Designing a minibinder against Campylobacter RNA pyrophosphohydrolase

This site on RNA pyrophosphohydrolase from Campylobacter jejuni subsp. doylei mixes aromatic and aliphatic side chains with charged and polar ones. A binder must cover the oily patches while compensating any polar group that it takes away from water.

Target sequence: MENEKNYRPNVAAIVLSSSYPFECKIFIAKRSDMDNIWQFPQGGIDKGESAKNALFRELKEEIGTDEVEIIAEYPEWLSYDFPGKIVKKMYPYDGQIQKYFLVRLKHGATININTKHPEFDDYQFVSVKQIFEMINHFKKNIYVKVIKYFEEKGYI

Starting binder, 68 residues: SYKEELEEEFNAMTRKELIKKLKADLMIDLKDVLGDEEDIDEVLDDVEKMSKASPIEDLVKLYVTSYQ

Computed backbone of the complex, before any changes:
């Protein structure tokens, strides 16, 4: 049997504020269970669930609202391995394969991170430059890649 | 380059700091992938043991590769 990598399918969202395009501010949230870890909303895709359905479900679960407009999608699924090859022997997935969506909050949408099972304890809407300054974990490269694509296409 | 920036960052860290960073990075996704806190703890313990046994230069190379 070949040693194929096993990737968990996942969605992630770059959430623009409702003031887009007059301001270009991006949602980023601080993990409640970790010290000073900021990330985009993301979550696994359930069996038989489309990526778009997973996007709306995860936004409702993590930030309390699914009232968003999809502006664009990153054109490819992006994979990453969990840090260090030594960990892939310890659990069922070697990494994740993610579909990225660029979305805008609709006017009147209310973010509520105090959800039933809170993942985040703080959030901000910040500039692209501030995003790159706030991320100090292994996902930084993939965040930079996705954001630069949307910049090059003129969305942000 | 980004690779050179990563190498500078990780080479400036102690083994203890590198292991702490690896565990923190893994924890970011472990709750989503593993549902059981006991499974998460077991993975983190195994990572720590394996990392303590590795030459620090190999840990740095591994982490640079994982961050790219």
């Amino acid at each position: 049997m070949e040693n194929e990598k096993n990737y968990r399918p996942n969605v992630a969202a770059i959430v623009l504020s409702s003031s887009y395009p007059f301001e270009c501010k991006i949602f980023i949230a601080k993990r409640s269970d970790m010290d000073n870890i900021w990330q985009f909303p993301q979550g696994g895709i359930d069996k038989g669930e489309s990526a778009k359905n997973a996007l709306f479900r995860e936004l409702k679960e993590e930030i309390g609202t699914d009232e968003v407009e999809i502006i664009a999608e990153y054109p490819e699924w992006l994979s990453y391995d969990f840090p260090g090859k030594i960990v892939k022997k310890m659990y069922p997935y070697d990494g994740q394969i993610q579909k990225y969506f660029l979305v805008r909050l609709k006017h009147g949408a209310t973010i509520n991170i105090n959800t039933k099972h809170p993942e985040f304890d703080d959030y901000q809407f910040v500039s692209v430059k501030q995003i790159f300054e706030m991320i100090n974990h292994f996902k930084k490269n993939i965040y930079v890649k996705v954001i630069k694509y949307f910049e090059e296409k003129g969305y942000i | 380059s980004y690779k050179e920036e990563l190498e500078e960052e990780f080479n400036a860290m102690t083994r203890k700091e590198l292991i702490k960073k690896l565990k923190a990075d893994l924890m970011i996704d472990l709750k989503d992938v593993l549902g059981d806190e006991e499974d998460i703890d077991e993975v983190l313990d195994d990572v720590e043991k394996m990392s303590k046994a590795s030459p620090i230069e190999d840990l740095v190379k591994l982490y640079v590769t994982s961050y790219q």

Every structure here, like every gain, loss or tie, is computed rather than measured. Each candidate is built on and compared with the template, meaning the best design so far. Substitutions and helix numbers always refer to the binder.

1. The first candidate is p.Leu26Val + p.Asp29Val + p.Leu62Ile. In helix 2, Leu26 touches target Pro83 and Val87, and Asp29 hydrogen-bonds to target Tyr80; Leu62 in helix 4 meets target Gly84. Evaluated for binding, the set is predicted to be neutral. The Val87, Tyr80 and Gly84 contacts disappear, while binder Asp32 gains a salt bridge to target Lys139, perhaps in compensation. The template stays.

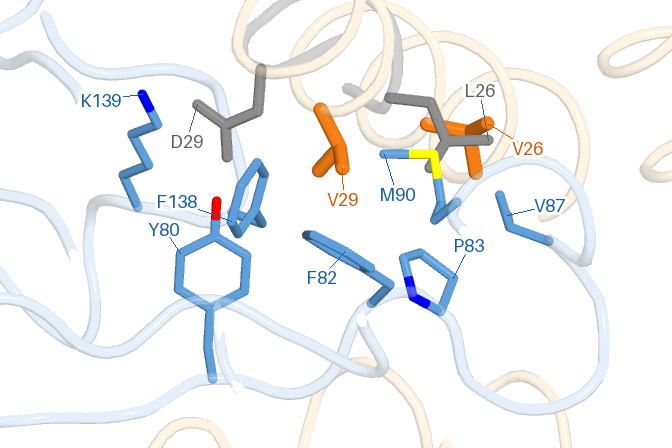
Substitutions p.Leu26Val + p.Asp29Val near target Tyr80, Phe82 and Pro83, with old side chains gray, new ones orange and target residues blue. The close-ups each come from a single predicted structure, whose polar contacts are dashed; the discussion ignores those that don't recur across predictions.

2. In p.Tyr2Asp + p.Leu26Tyr + p.Leu30Tyr, the outgoing residues touch target Asn141 from helix 1, and target Pro83, Val87 and Tyr91 from helix 2. Following these substitutions, predicted binding is reduced. No reliable binding geometry emerges. The new tyrosines may be too bulky, but their effect cannot be separated from losing Tyr2.

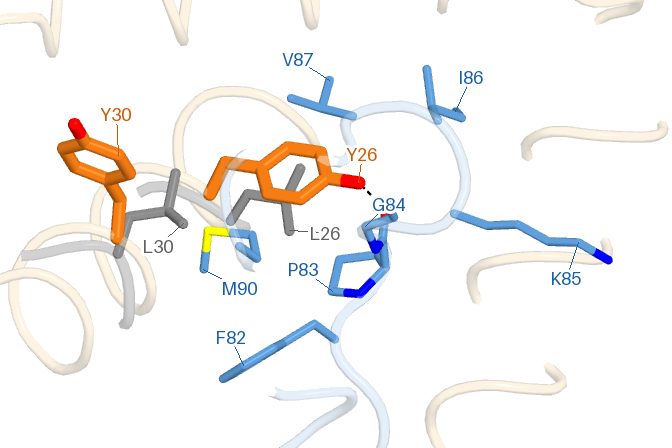
Substitutions p.Leu26Tyr + p.Leu30Tyr near target Pro83, Val87 and Met90.

3. With p.Asp32Glu, an acid in helix 2 grows by one methylene. Asp32 hydrogen-bonds to target Gln42 and, through its backbone, target Arg8. My read of the prediction is a probable loss in affinity. The binder's placement becomes uncertain; the extra reach might spoil these bonds or increase repulsion from nearby target Glu119.

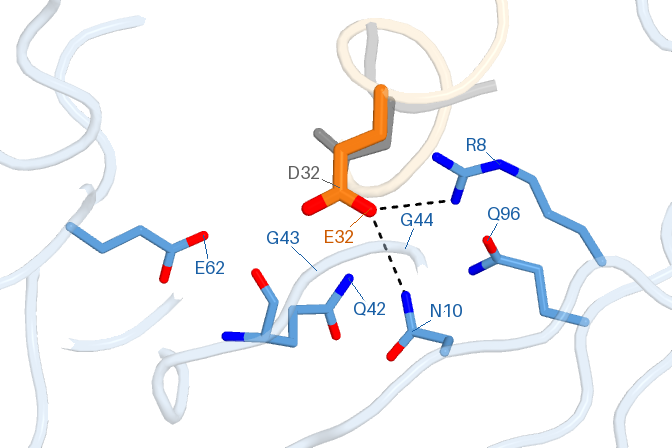
Substitution p.Asp32Glu near target Arg8, Asn10 and Gln42.

4. Next, p.Tyr67Arg replaces a helix 4 ring resting on target Phe138. Its effect on binding is computed, and the call is unfavorable. The complex cannot be modelled with confidence, but a flexible cation is plausibly a poorer partner for this aromatic patch.

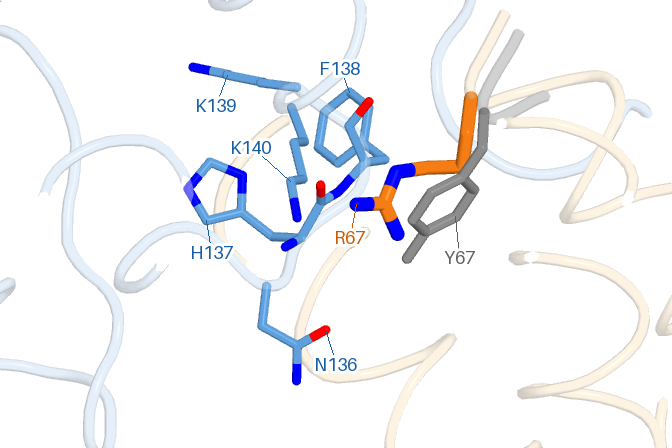
Substitution p.Tyr67Arg, overlaid on the template's pose, near target Phe138 and Lys139.

5. Candidate p.Leu22Asp changes a helix 2 leucine that lies against target Pro83. Following it, predicted binding is sharply reduced. No dependable pose results. A carboxylate is costly to strip of water, so it probably cannot stand in for this nonpolar contact.

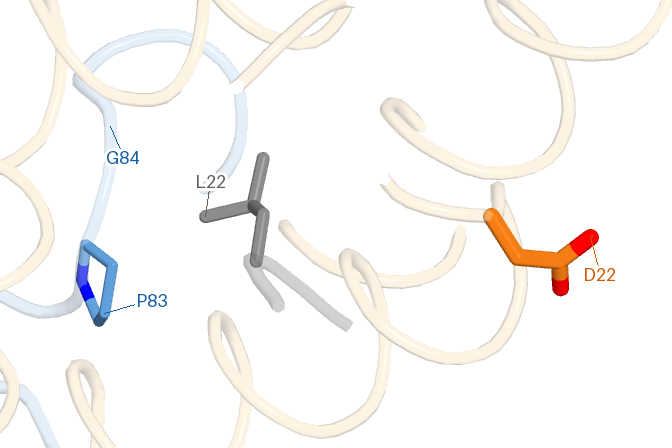
Substitution p.Leu22Asp, overlaid on the template's pose, near target Pro83 and Gly84.

6. Consider p.Asp29Val + p.Lys61His + p.Tyr67Phe. Asp29 bonds to target Tyr80; in helix 4, Lys61 has no stable partner and Tyr67 touches target Phe138. My read of the model is probably a large gain in affinity. The binder shifts, setting Val29 against target Phe82, Ile86 and Phe138, and Phe67 against target Pro83 and Phe138, while His61 remains free. Better nonpolar packing may be responsible, though no single substitution can be credited. This becomes the template.

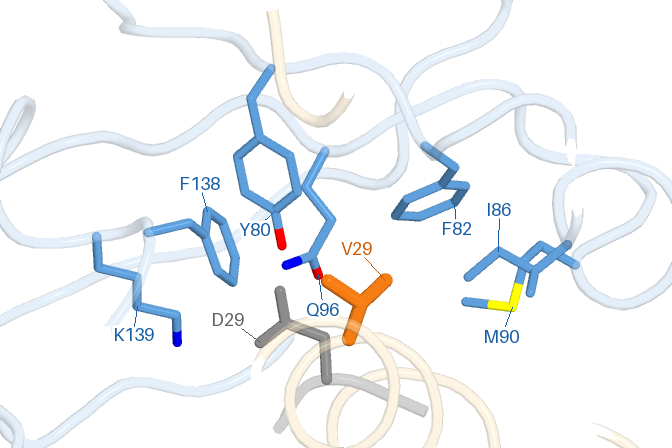
Substitution p.Asp29Val near target Tyr80, Phe82, Ile86 and Phe138.

7. The pair p.Ser54Glu + p.Asp58Ser alters two helix 4 residues with no lasting target contact. Evaluated for binding, it is predicted to be strongly favorable. Glu54 forms a salt bridge with target Lys85, Ser58 meets target Pro83, and binder Glu42 pairs with target Lys89. Moving the negative charge one helical turn plausibly brings it to the lysine while leaving a small, neutral residue beside the proline. Both substitutions join the template.

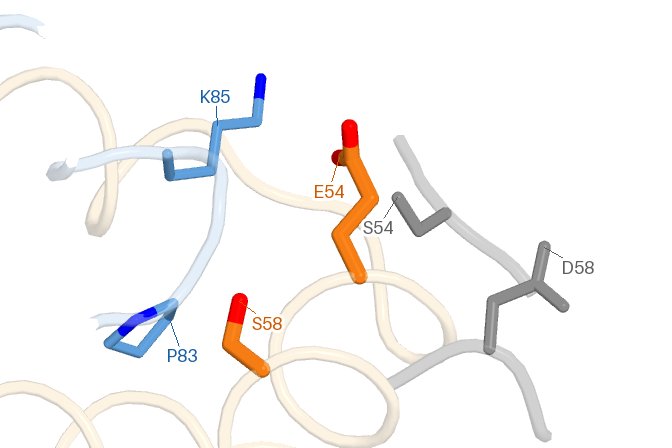
Substitutions p.Ser54Glu + p.Asp58Ser near target Pro83 and Lys85, with the old binder overlaid on the new pose.

8. In p.Ile19Val + p.Val33Phe + p.His61Lys, Ile19 of helix 2 has no regular partner, while Val33 on that helix touches target Arg8, Phe82, Met90 and Gln96. His61 now rests on target Asp81. Following these substitutions, predicted binding is essentially unaltered. Phe33 keeps those neighbors except Phe82, and Lys61 only grazes the target. The larger ring seems tolerated, but nothing is carried forward.

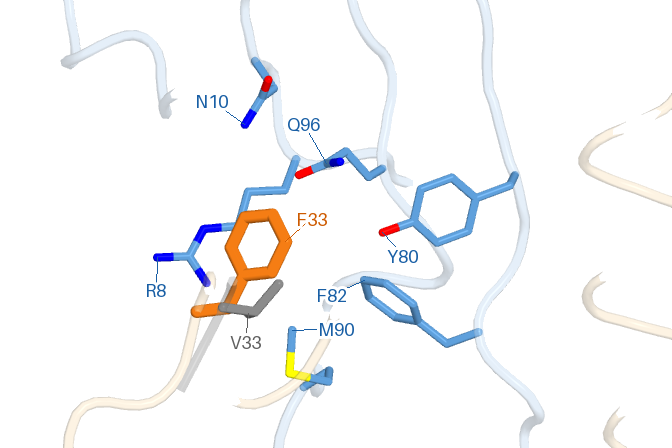
Substitution p.Val33Phe near target Arg8, Phe82, Met90 and Gln96.

9. On its own, p.Ile19Val removes a methyl group from that unengaged helix 2 residue. My read is probably no real difference in modelled affinity. Val19 also stays clear of the target, which likely explains the tie, and the template keeps isoleucine.

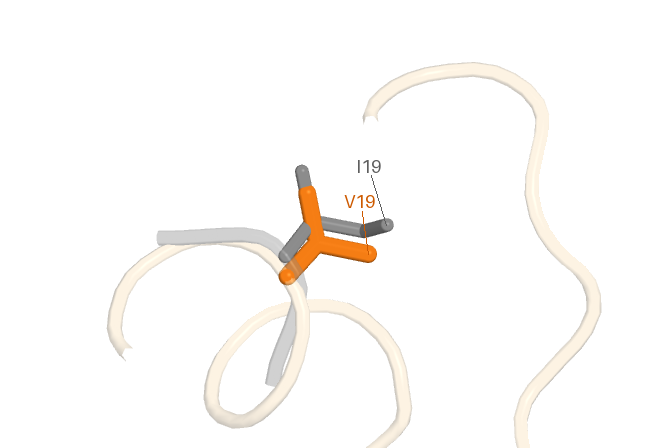
Substitution p.Ile19Val, with no target residue close enough to draw.

10. Candidate p.Leu34Ser + p.Thr65Lys changes a helix 2 leucine touching target Lys89 and Met90, and a helix 4 threonine bonded to the backbone of target Asp81. The computed call on binding is unfavorable. Ser34 scarcely reaches Met90, and Lys65 touches Asp81 without the hydrogen bond. Losing either the nonpolar cover or the bonding hydroxyl could account for this.

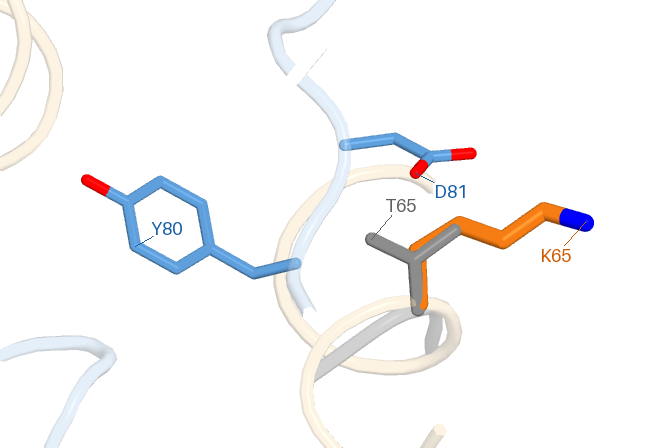
Substitution p.Thr65Lys near target Tyr80 and Asp81.

11. With p.Asp32Leu + p.Asp39Val, two acids become nonpolar. Asp32 currently forms salt bridges with target Arg31 and Lys139, and Asp39 in helix 3 with target Lys89. Following the change, expected binding is reduced. Leu32 lies against target Gln42 and Val39 against Lys89, suggesting that packing does not repay the lost charge pairing.

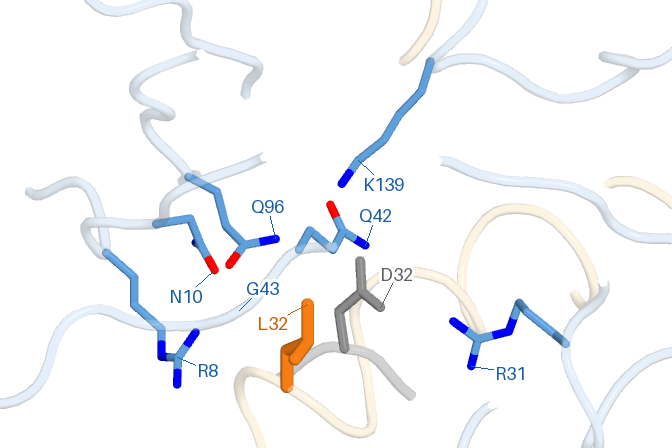
Substitution p.Asp32Leu near target Arg31, Gln42 and Lys139.

12. Next comes p.Ile28Arg + p.Leu62Tyr. Ile28 in helix 2 sits among target Met34, Ile37, His137 and Phe138, and Leu62 in helix 4 against target Tyr80, Pro83 and Phe138. My read of the prediction is probably a large loss in affinity. The model finds no convincing arrangement. Added charge or bulk may disrupt these largely nonpolar patches.

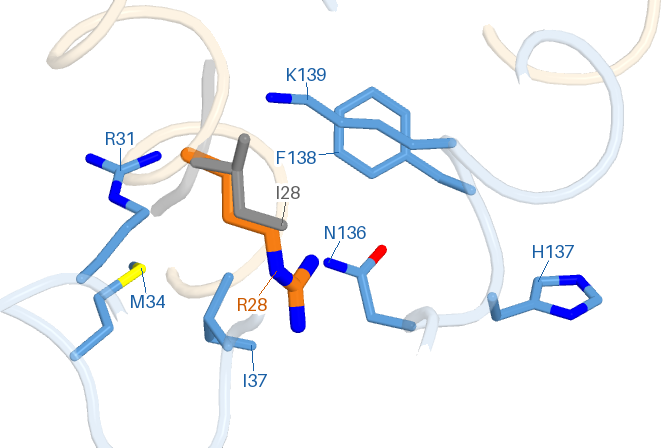
Substitution p.Ile28Arg near target Met34, Ile37, His137 and Phe138.

13. Take p.Asp25Gln + p.Lys31Arg + p.Glu42Met. In helix 2, Asp25 bonds to the backbone of target Phe138 and Lys31 touches target Asp33 and Met34; Glu42 in helix 3 pairs with target Lys89. Evaluated for binding, the set is predicted to be unfavorable. Gln25 preserves the hydrogen bond, but Arg31 leaves Met34 and Met42 only brushes Lys89. The missing salt bridge is one plausible cause.

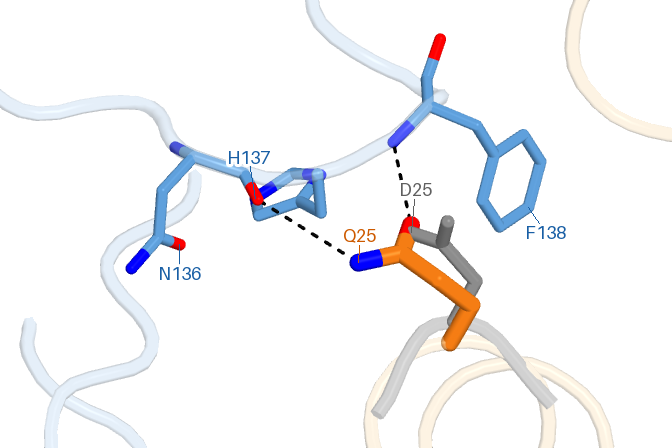
Substitution p.Asp25Gln near target Asn136, His137 and Phe138.

14. Candidate p.Tyr63Phe concerns a helix 4 tyrosine that rests on target Phe138 and hydrogen-bonds to its backbone. Following the substitution, predicted binding is reduced. Phe63 keeps the ring contact but lacks that bond. Since only the hydroxyl differs, this is good evidence that the bond contributes.

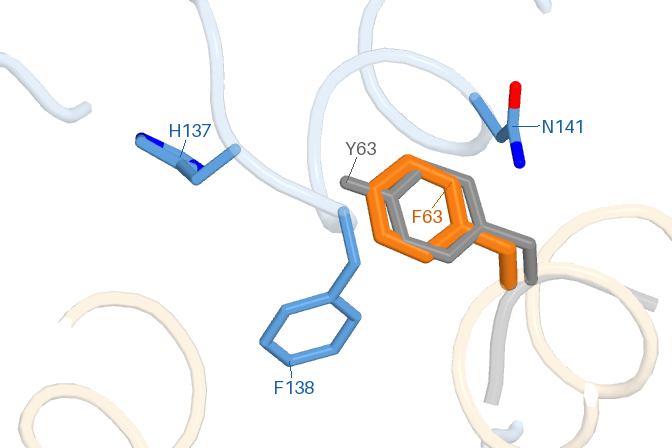
Substitution p.Tyr63Phe near target His137, Phe138 and Asn141.

15. All of p.Asp25Ile + p.Lys31His + p.Leu34Glu falls in helix 2, where Asp25 bonds to target Phe138, Lys31 meets target Asp33 and Met34, and Leu34 covers target Lys89 and Met90. My read is probably a steep drop in modelled affinity. Ile25 loses the hydrogen bond, His31 retains only Asp33, and Glu34 disengages. Polar and nonpolar losses likely add up.

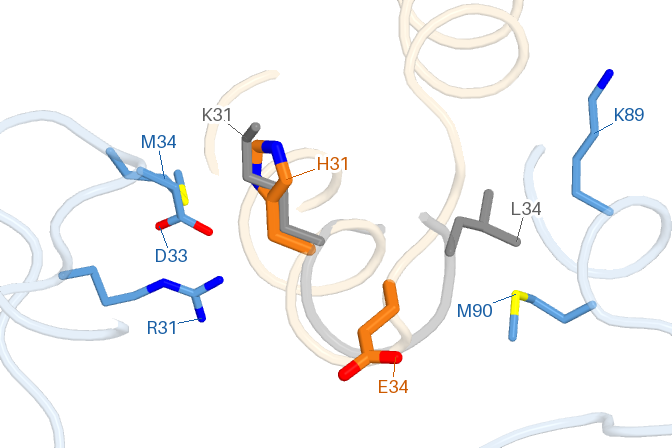
Substitutions p.Lys31His + p.Leu34Glu near target Asp33, Met34, Lys89 and Met90.

16. In p.Val43Arg + p.Phe67Leu, the helix 3 valine touches target Ile86 and Lys89, and the helix 4 phenylalanine now touches target Asn141. The computed call on binding is strongly unfavorable. Leu67 keeps its contact and Arg43 hydrogen-bonds to Lys89, but that lysine loses its salt bridge to binder Glu42 and its contact with binder Leu34. A long cation may disturb this cluster, although the lost ring could also matter.

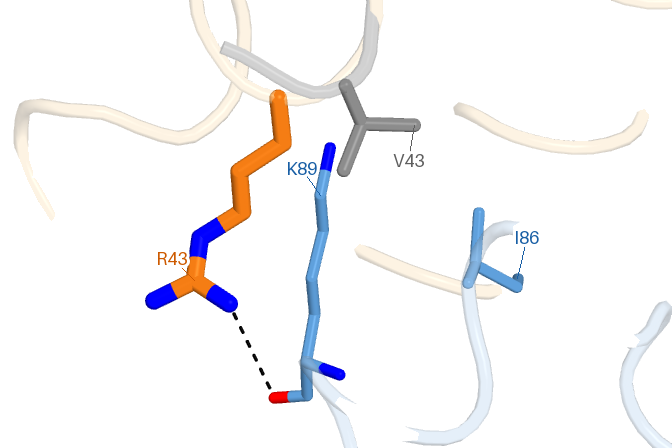
Substitution p.Val43Arg near target Ile86 and Lys89.

17. With p.Ala24Ser, a hydroxyl is added to a helix 2 residue that just skims target Met34. Afterward, predicted binding is about the same. Ser24 only brushes target Met34 and Ile37, probably too lightly to matter, and is not kept.

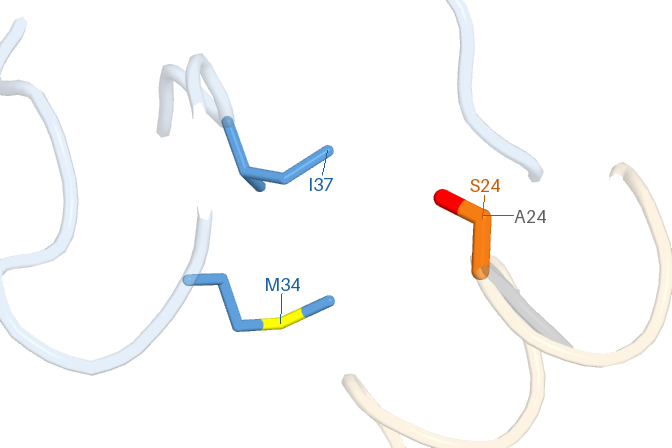
Substitution p.Ala24Ser near target Met34 and Ile37.

18. Candidate p.Val29Asp restores the starting residue in helix 2, where valine lies among target Tyr80, Phe82, Ile86 and Phe138. My read of the prediction is a probable gain in affinity. Asp29 hydrogen-bonds to target Gln42, Tyr80 and Gln96 and forms a salt bridge with target Lys139, a network that likely repays burying the charge. Candidate 6 may therefore have owed its advance to its other substitutions, or the preference here may have changed with the pose. This becomes the template.

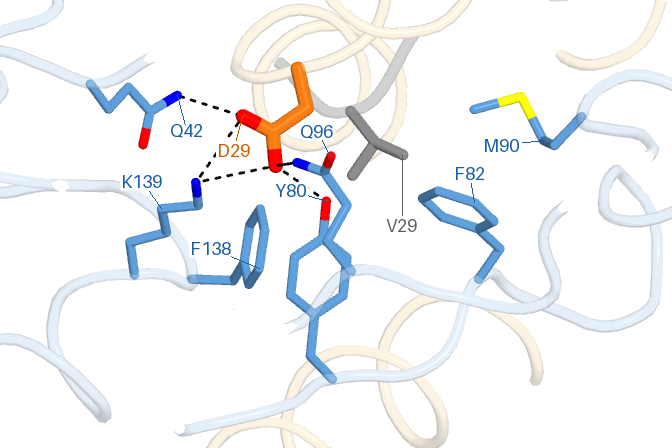
Substitution p.Val29Asp near target Gln42, Tyr80, Gln96 and Lys139.

19. Now take p.Ala24Leu + p.Ile28Met + p.Asp46Leu. In helix 2, Ala24 grazes target Met34 and Ile28 touches target His137, Phe138 and Lys139; Asp46 in helix 3 pairs with target Lys89. Following these substitutions, predicted binding is greatly reduced. Leu24 and Met28 reach target Ile37, and Leu46 trades the salt bridge for contact with target Ile86. The binder shifts and its Asp29 loses the bonds to target Gln42 and Gln96, so the added bulk may be displacing the polar network.

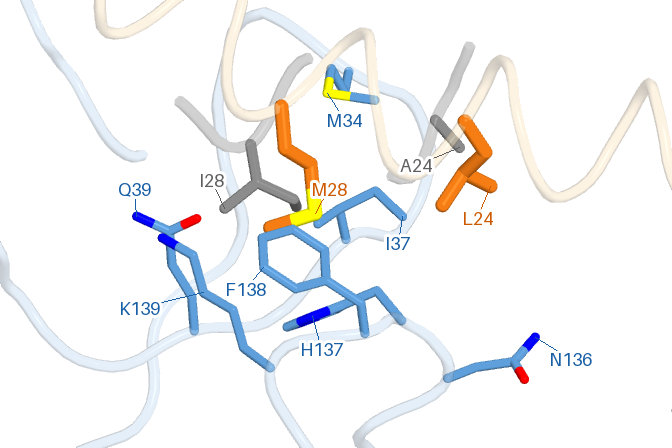
Substitutions p.Ala24Leu + p.Ile28Met near target Met34, Ile37 and His137.

The best design overall is candidate 18, which differs from the start by p.Ser54Glu + p.Asp58Ser + p.Lys61His + p.Tyr67Phe. It is predicted to bind far better than the starting binder, with a confidently modelled interface.

Final sequence: SYKEELEEEFNAMTRKELIKKLKADLMIDLKDVLGDEEDIDEVLDDVEKMSKAEPIESLVHLYVTSFQ

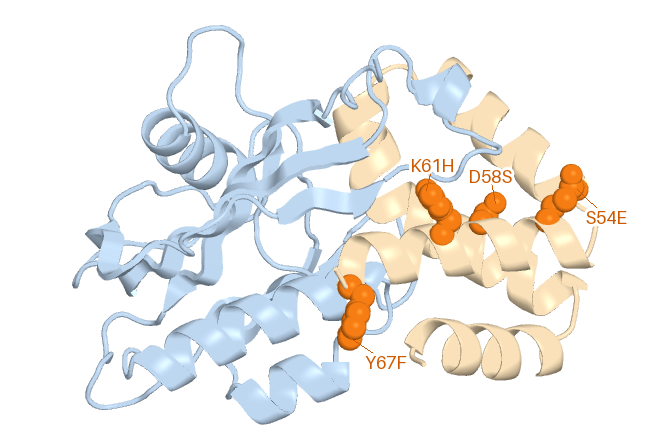
The final complex, with the target pale blue, the binder pale orange and side chains that differ from the start as orange spheres.

The predictions favor a helix 2 that places short acids among nonpolar neighbors. Binder Asp29 engages target Gln42, Tyr80, Gln96 and Lys139, Asp32 engages target Arg8 and Asn10, and Asp25 bonds to the backbone of target Phe138. Around them, aliphatic Leu26, Ile28, Leu30, Val33 and Leu34 cover target Pro83, Ile86, Met90 and Phe138.

In helix 4, the favored design sets Leu62 and Tyr63 against target Phe138, with the tyrosine hydroxyl intact, and bonds Thr65 to the backbone of target Asp81. Acids at binder positions 46 and 54 meet target Lys89 and Lys85. Glu54, small Ser58, His61 and aromatic Phe67 are supported only as parts of combinations.

The predictions argue against lengthening binder Asp32, or placing an acid at position 22 or arginine at 67. They also disfavor combinations that trade salt bridges for nonpolar contact or put charges at binder positions 28, 34 and 43. Small changes at peripheral positions 19 and 24 are expected to do little.